PtsN is the PTS IIA-like nitrogen-regulatory protein of Gammaproteobacteria. The site considered here spans helices, strands and loops, and mixes hydrophobic side chains with charged ones.

The target sequence: MNLAEFLKPSAVTINTDITSKKRALEEVSRLLTAHAELVSEKDVLTSLINREKLGSTGLGAGVAIPHGRLKGLESAVAAFVKLGQPIDYDANDEQPVDLVFGLLVPQEATAEHLQILAKIAEMFRDENNLAAIRQAGDSETVHKLLTSPQGA

The starting design, a helical minibinder of 64 residues: MSEIERFLKELFEELLREGRKTGSMKDKKFLLRIGKMMKDFFSAIGDPKESQKMFEEFEKELFQ

Modelled complex:
Amino acid sequence: MNLAEFLKPSAVTINTDITSKKRALEEVSRLLTAHAELVSEKDVLTSLINREKLGSTGLGAGVAIPHGRLKGLESAVAAFVKLGQPIDYDANDEQPVDLVFGLLVPQEATAEHLQILAKIAEMFRDENNLAAIRQAGDSETVHKLLTSPQGA
Amino acid sequence: MSEIERFLKELFEELLREGRKTGSMKDKKFLLRIGKMMKDFFSAIGDPKESQKMFEEFEKELFQ
């Protein structure tokens, strides 16, 4: 899967100042908003929070995939935040989270949007990918690791 | 069945194929959490009862 269509280099950041789930969701919302048209950061954050209320998007192994649907959005957009330290995220394996991959899709989600979410989640099943991302020292390297063809 | 429901079913079948390749309980639990996240996403855009049924069948087969 090639995430470069949804995840631009400027939507990937390493942030050592974030220490809470709320701040992580706010930063992801900021990045998503910067790469989407005709949406507000408040509406993006609200969408992510409303999804979290249905059950944590903390997938496990230090990874969370906050996601949401939003009226007015025409195409999927992604963002990624690598945290300086793991934070309490109420993840489903009860481990703290240091890798946060945000996904925003149109309100009328399609099968392709569900496939995007599934492929993102499966990418993080590879422990070598996780280790490489955690070892990367800059956002450009992280972006390349996230958008490189997988399984080669 | 709607296109999204058909796709969700196909996605669970793919996750089961991945689950059969691994002997790792850790890996199967990760696949289960992927499946739960997909079920929750589908519940928000479709039929919660149907998505829950599909997820329960997936879970049962994953850990057979």

All structures and effects described here are computed, with no experiment behind them. Each round mutates the current lead, initially the starting design, and is compared with it. Mutations are always in the binder.

Round 1 makes E14L in helix 1, where the glutamate sits near a like charge, target E122. The predicted effect is negative. The variant has no reliably modelled pose, so contacts cannot explain why removing an apparent repulsion hurts.

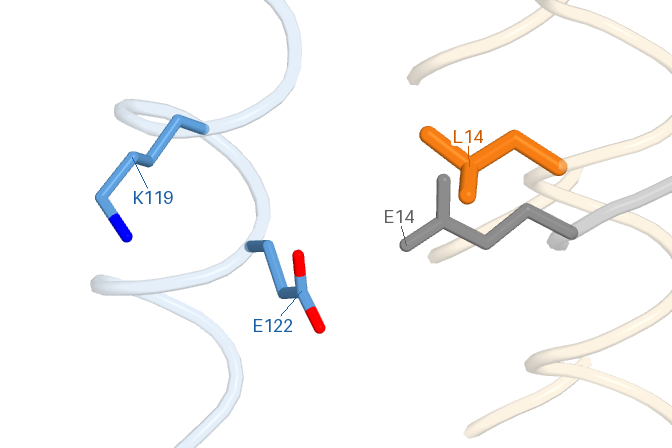
E14L beside target K119 and E122, with the old side chain gray, the new one orange and target residues blue. Throughout, dashed lines are the polar contacts of just the one model drawn; only those that persist from model to model count as bonds in the text.

Round 2 tries L11R, changing a helix 1 leucine that rests against target L114. Computed binding goes down. The arginine only grazes target A118, and binder F30, L31 and M38 each lose some packing. Leucine probably suits this nonpolar patch better and helps seat the neighboring helix.

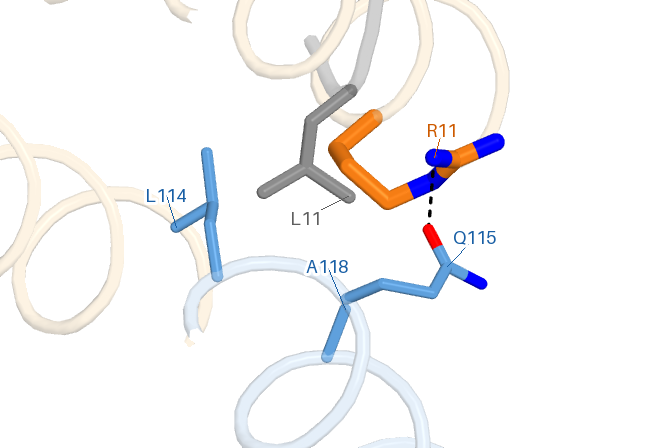
L11R with target L114, Q115 and A118.

Round 3 moves to helix 2 with F30L/D40N. F30 lies against target L59, F124 and R125, while D40 forms a salt bridge with target R51. The pair is predicted to be strongly deleterious, and no dependable pose emerges. The lost ring, the lost charge or both could be responsible.

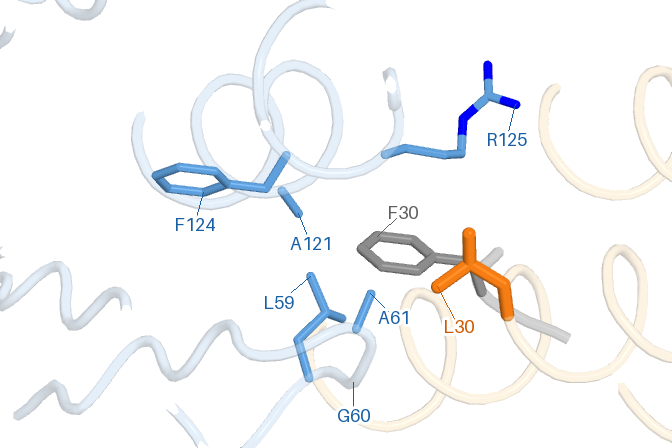
F30L near target L59, F124 and R125.

In round 4, M37N replaces a helix 2 methionine nestled among target L59, I65, H67 and L117. The variant is far less likely to bind, by the model, and its placement is uncertain. A short polar amide is presumably a poor filler for this largely hydrophobic pocket.

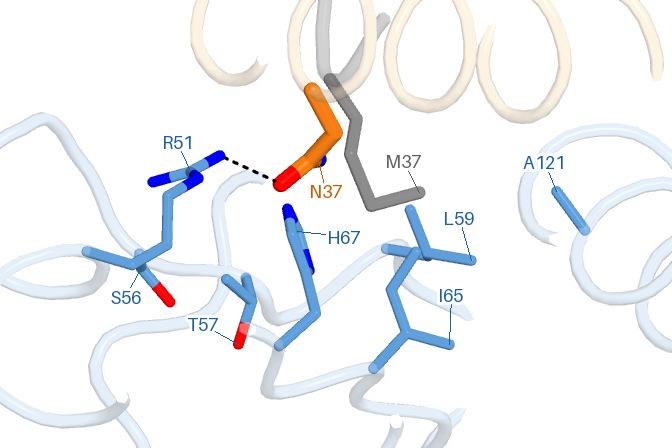
M37N among target L59, I65 and H67.

Round 5 tests F30W at the ring touching target L59, F124 and R125. It is predicted to be neutral and is not kept. Tryptophan retains those partners, reaches target G60 and A61, and hydrogen bonds to the backbone of target A121, while binder L31 loses target R125. There seems to be room for a larger ring, but no net reward.

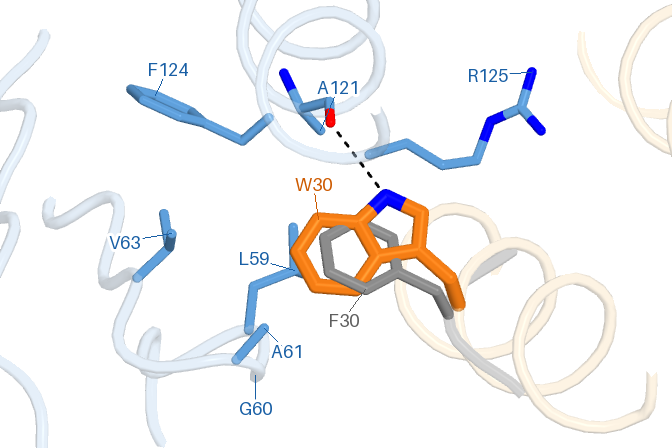
F30W with target L59, G60, A61, A121, F124 and R125.

Round 6 makes M37E, at the methionine contacting target L59, I65, H67 and L117. Computed binding drops sharply, leaving no trustworthy pose. Burying a charge is costly, and together with M37N this suggests that the pocket needs a nonpolar occupant.

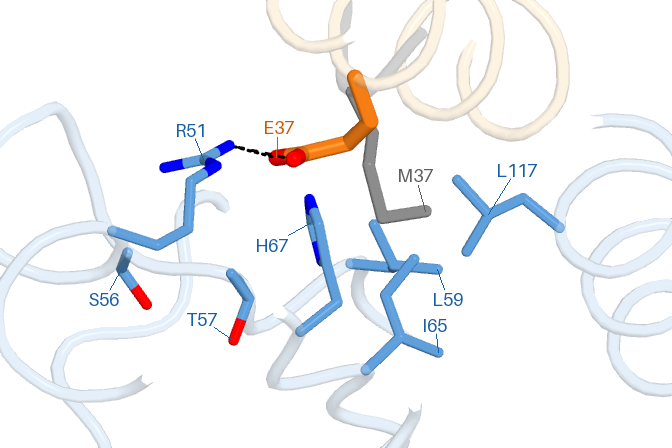
M37E among target L59, I65, H67 and L117.

Round 7 applies D40K to the aspartate paired with target R51. This is predicted to weaken binding greatly. The model cannot place the variant with confidence, but a likely cause is that lysine turns attraction to the arginine into repulsion.

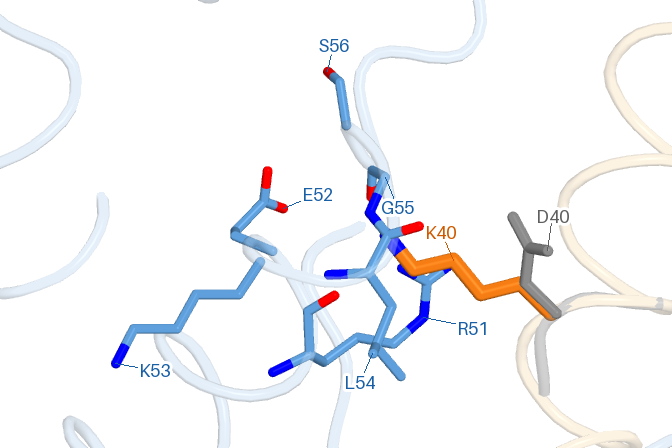
D40K, laid onto the earlier design's pose, near target R51 and L54.

Round 8 combines E18R/M38G. E18, in helix 1, forms a salt bridge with target R125, and M38, in helix 2, covers target L114, L117 and A118. The predicted effect is negative, with the pose unresolved. Arginine may repel target R125, while glycine gives up packing and can loosen a helix; their effects cannot be separated here.

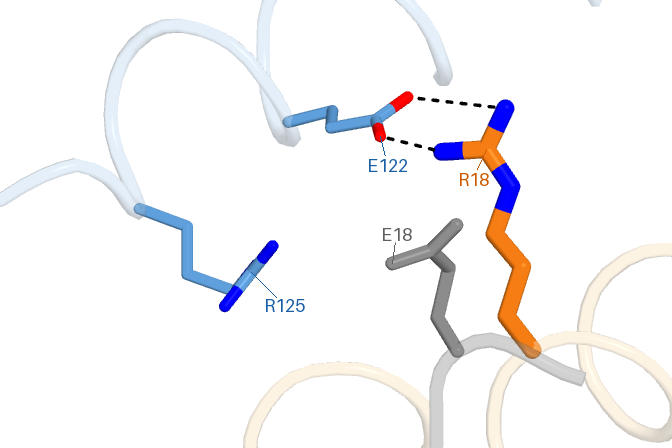
E18R beside target E122 and R125.

In round 9, L31V alters a helix 2 leucine that leans on target R125. It is predicted to be deleterious. No firm pose shows why, though valine has less reach and is less comfortable in a helix.

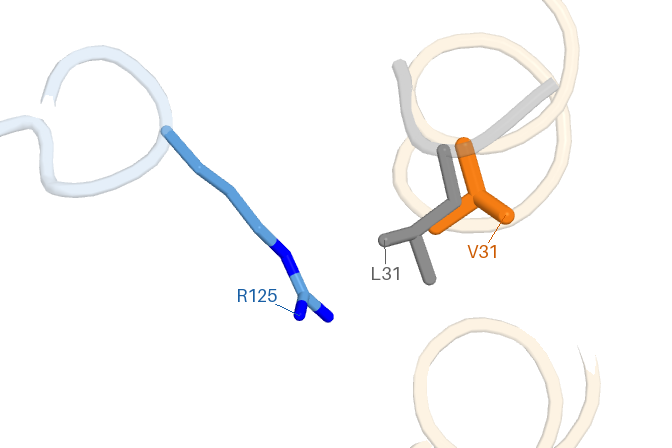
L31V next to target R125.

Round 10 introduces I4R early in helix 1, where isoleucine touches target T110. Computed binding is about unchanged, and the starting design is still the current lead. The arginine finds no consistent partner, which suggests that the original contact contributes little.

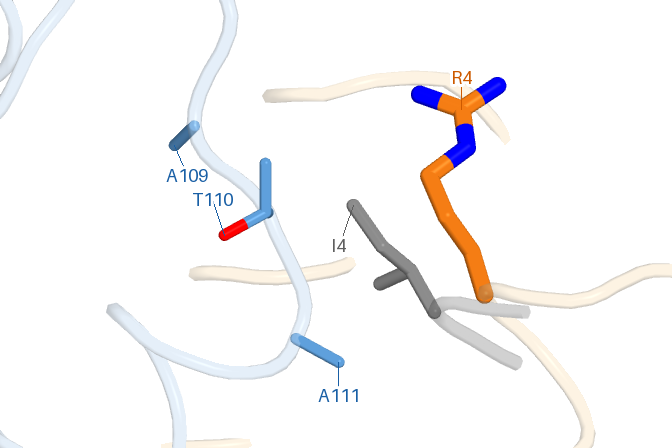
I4R near target A109, T110 and A111.

Round 11 tries F30A, at the phenylalanine against target L59, F124 and R125. The variant is less likely to bind, by the model, and has no well-defined pose. Given that tryptophan is tolerated, this position probably needs a broad side chain to cover its patch.

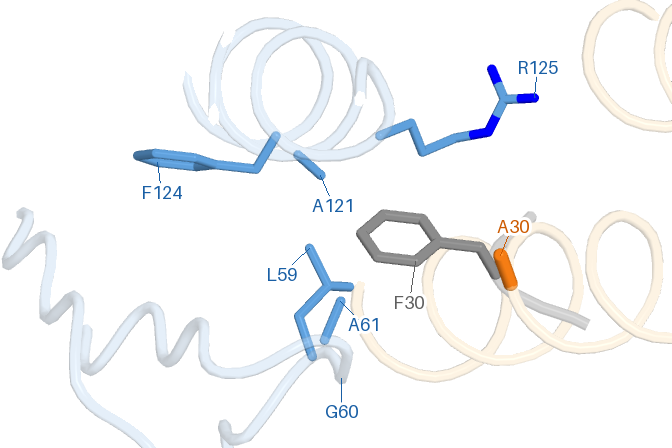
F30A with target L59, F124 and R125.

Round 12 pairs M38V/A44E in helix 2. M38 contacts target L114, L117 and A118, and A44 hydrogen bonds through its backbone to target R69. The pair is predicted to be strongly beneficial, and the variant becomes the current lead. V38 keeps the same hydrophobic partners, E44 forms a salt bridge with target R69 and touches target L54, and binder E18 now packs against target R125. The new charge pair is a plausible reason, as is a more compact fit by valine, but neither mutation is tested alone.

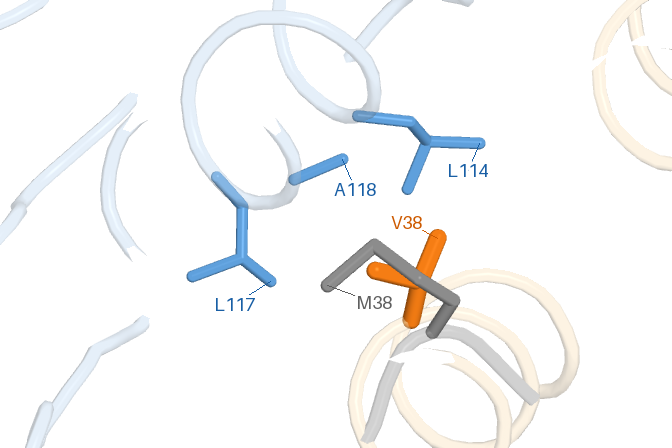
M38V against target L114, L117 and A118.

Round 13 makes F41N/E44R. F41, in helix 2, sits among target H67, G68, R69, V105, L114 and L117, while E44 meets target L54 and R69. Computed binding falls steeply, and no convincing pose remains. Losing the aromatic packing and facing target R69 with a positive charge could each contribute.

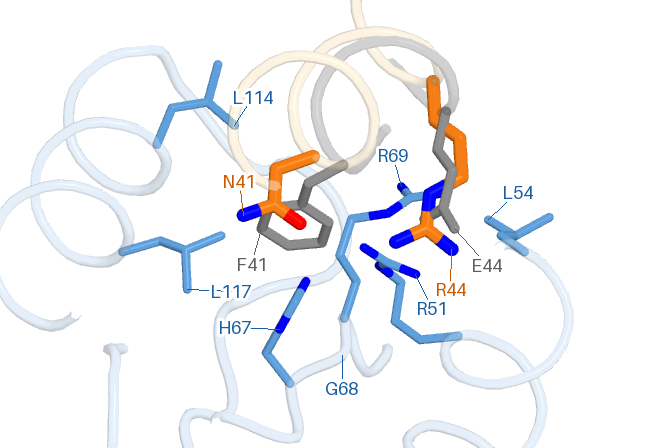
F41N/E44R, laid onto the earlier design's pose, near target L54, H67, R69, L114 and L117.

In round 14, F7A replaces a helix 1 ring lying on target A111, L114 and Q115. The predicted effect is large and positive, so the mutation joins the current lead. Alanine still touches target A111 and L114. Binder L8, L15 and I34 gain contacts with target L114, E122 and R125, respectively, although some packing elsewhere is lost. Perhaps the bulky ring keeps helix 1 from settling against the target.

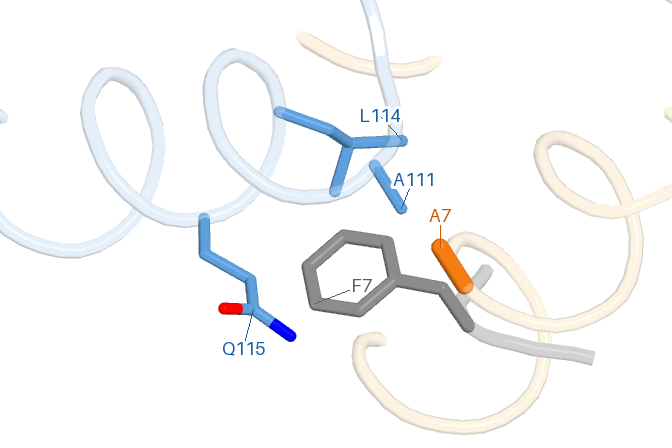
F7A beside target A111, L114 and Q115.

Round 15 tests F42A, at a helix 2 phenylalanine touching target H113 and L114. It is predicted to strengthen binding and is carried forward. Alanine keeps the contact with target L114, while binder I4, D27 and M37 pick up target A111, R125 and T57, respectively. Some other interactions disappear, including a salt bridge between binder E14 and target K119. Less bulk near target L114 may again allow a better overall fit.

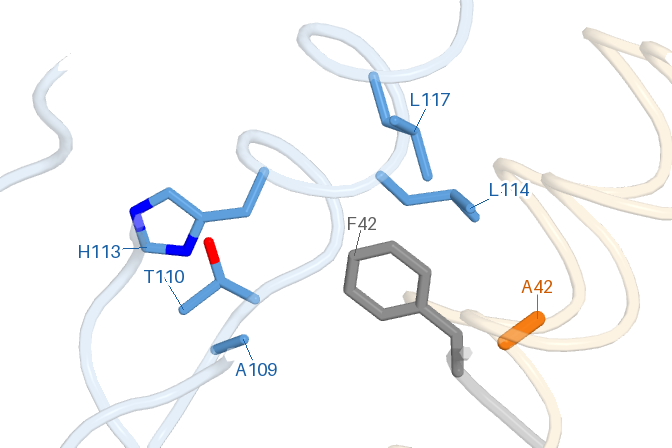
F42A with target H113, L114 and L117.

Round 16 introduces I45E in helix 2, where isoleucine rests on target R69 and A109. The variant is much less likely to bind, by the model. Glutamate forms a salt bridge with target R69 but gives up the isoleucine's packing. Since binder E44 already pairs with that arginine, another acid may add little while crowding negative charges together.

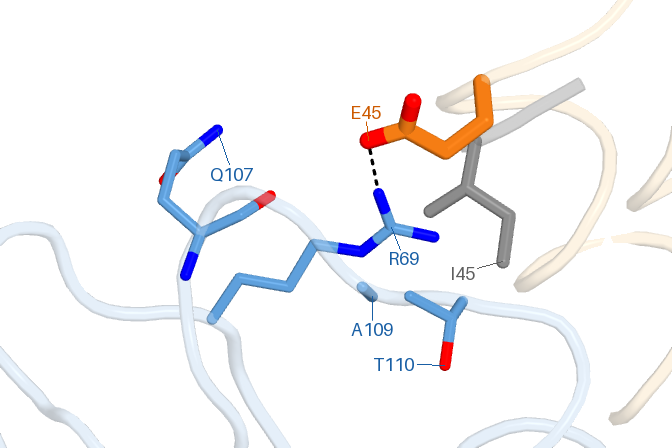
I45E near target R69 and A109.

Round 17 tries I45D, at the same isoleucine against target R69 and A109. Computed binding goes down, though less than with glutamate. Aspartate also pairs with target R69, and binder I4 shifts from target T110 and A111 to L114. Both acids suggest that nonpolar packing is worth more here than a salt bridge; the contacts do not clearly explain the gap between them.

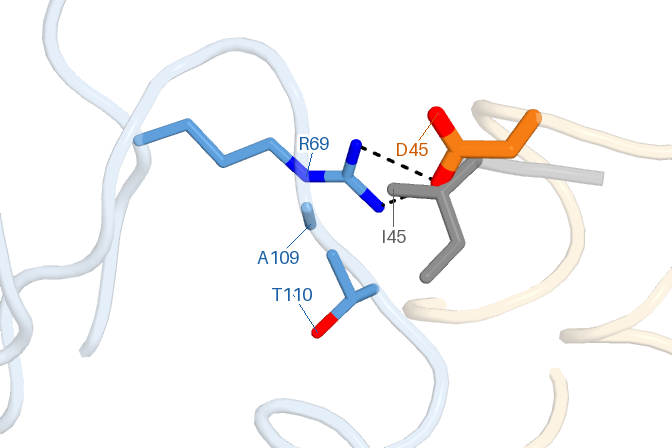
I45D near target R69, A109 and T110.

Round 18 makes F41Q, at the ring now surrounded by target H67, R69, V105, A109, H113, L114 and L117. It is predicted to weaken binding. Glutamine hydrogen bonds to both histidines and still touches the leucines, but no longer reaches target R69, V105 or A109. The polar bonds apparently do not repay the loss of the ring's broad surface.

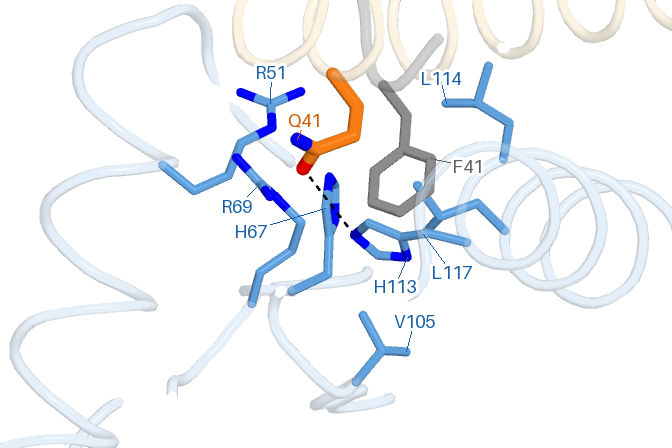
F41Q among target H67, R69, V105, H113, L114 and L117.

The best design overall carries F7A/M38V/F42A/A44E. It is predicted to bind far better than the starting design, and its interface is modelled with confidence.

Its sequence: MSEIERALKELFEELLREGRKTGSMKDKKFLLRIGKMVKDFASEIGDPKESQKMFEEFEKELFQ

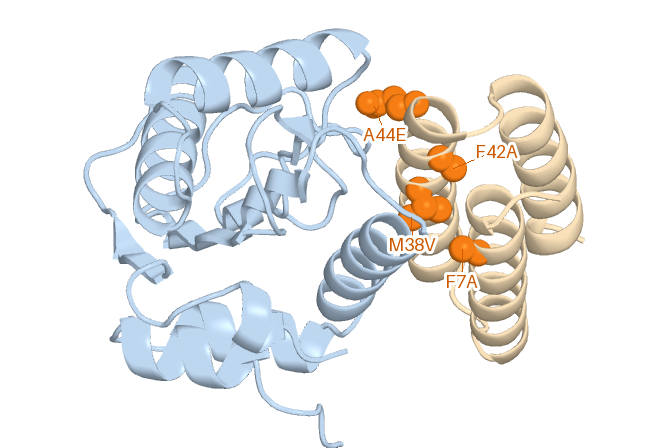
The final complex, with the target pale blue, the binder pale orange and side chains that differ from the start as orange spheres.

For this target, the predictions favor a binder with a hydrophobic face along helix 2. That means a large aromatic at position 30 against target L59 and F124, a long nonpolar side chain at 37 reaching target I65 and L117, phenylalanine at 41 beside target H67 and V105, and isoleucine at 45 against target R69 and A109. Leucines at binder positions 11 and 31 appear to support this face. More bulk is not always helpful: around target L114, alanine is preferred to phenylalanine at binder positions 7 and 42, and valine is accommodated at 38.

Around that core, the predictions favor acids facing the target's arginines, with binder D40 at target R51, E44 at target R69 and E18 at target R125, although only D40 is probed on its own. They argue against reversing those charges, exchanging binder E14 for leucine, or putting polar residues at binder positions 11, 37, 41 and 45, even where the swap offers a new hydrogen bond or salt bridge.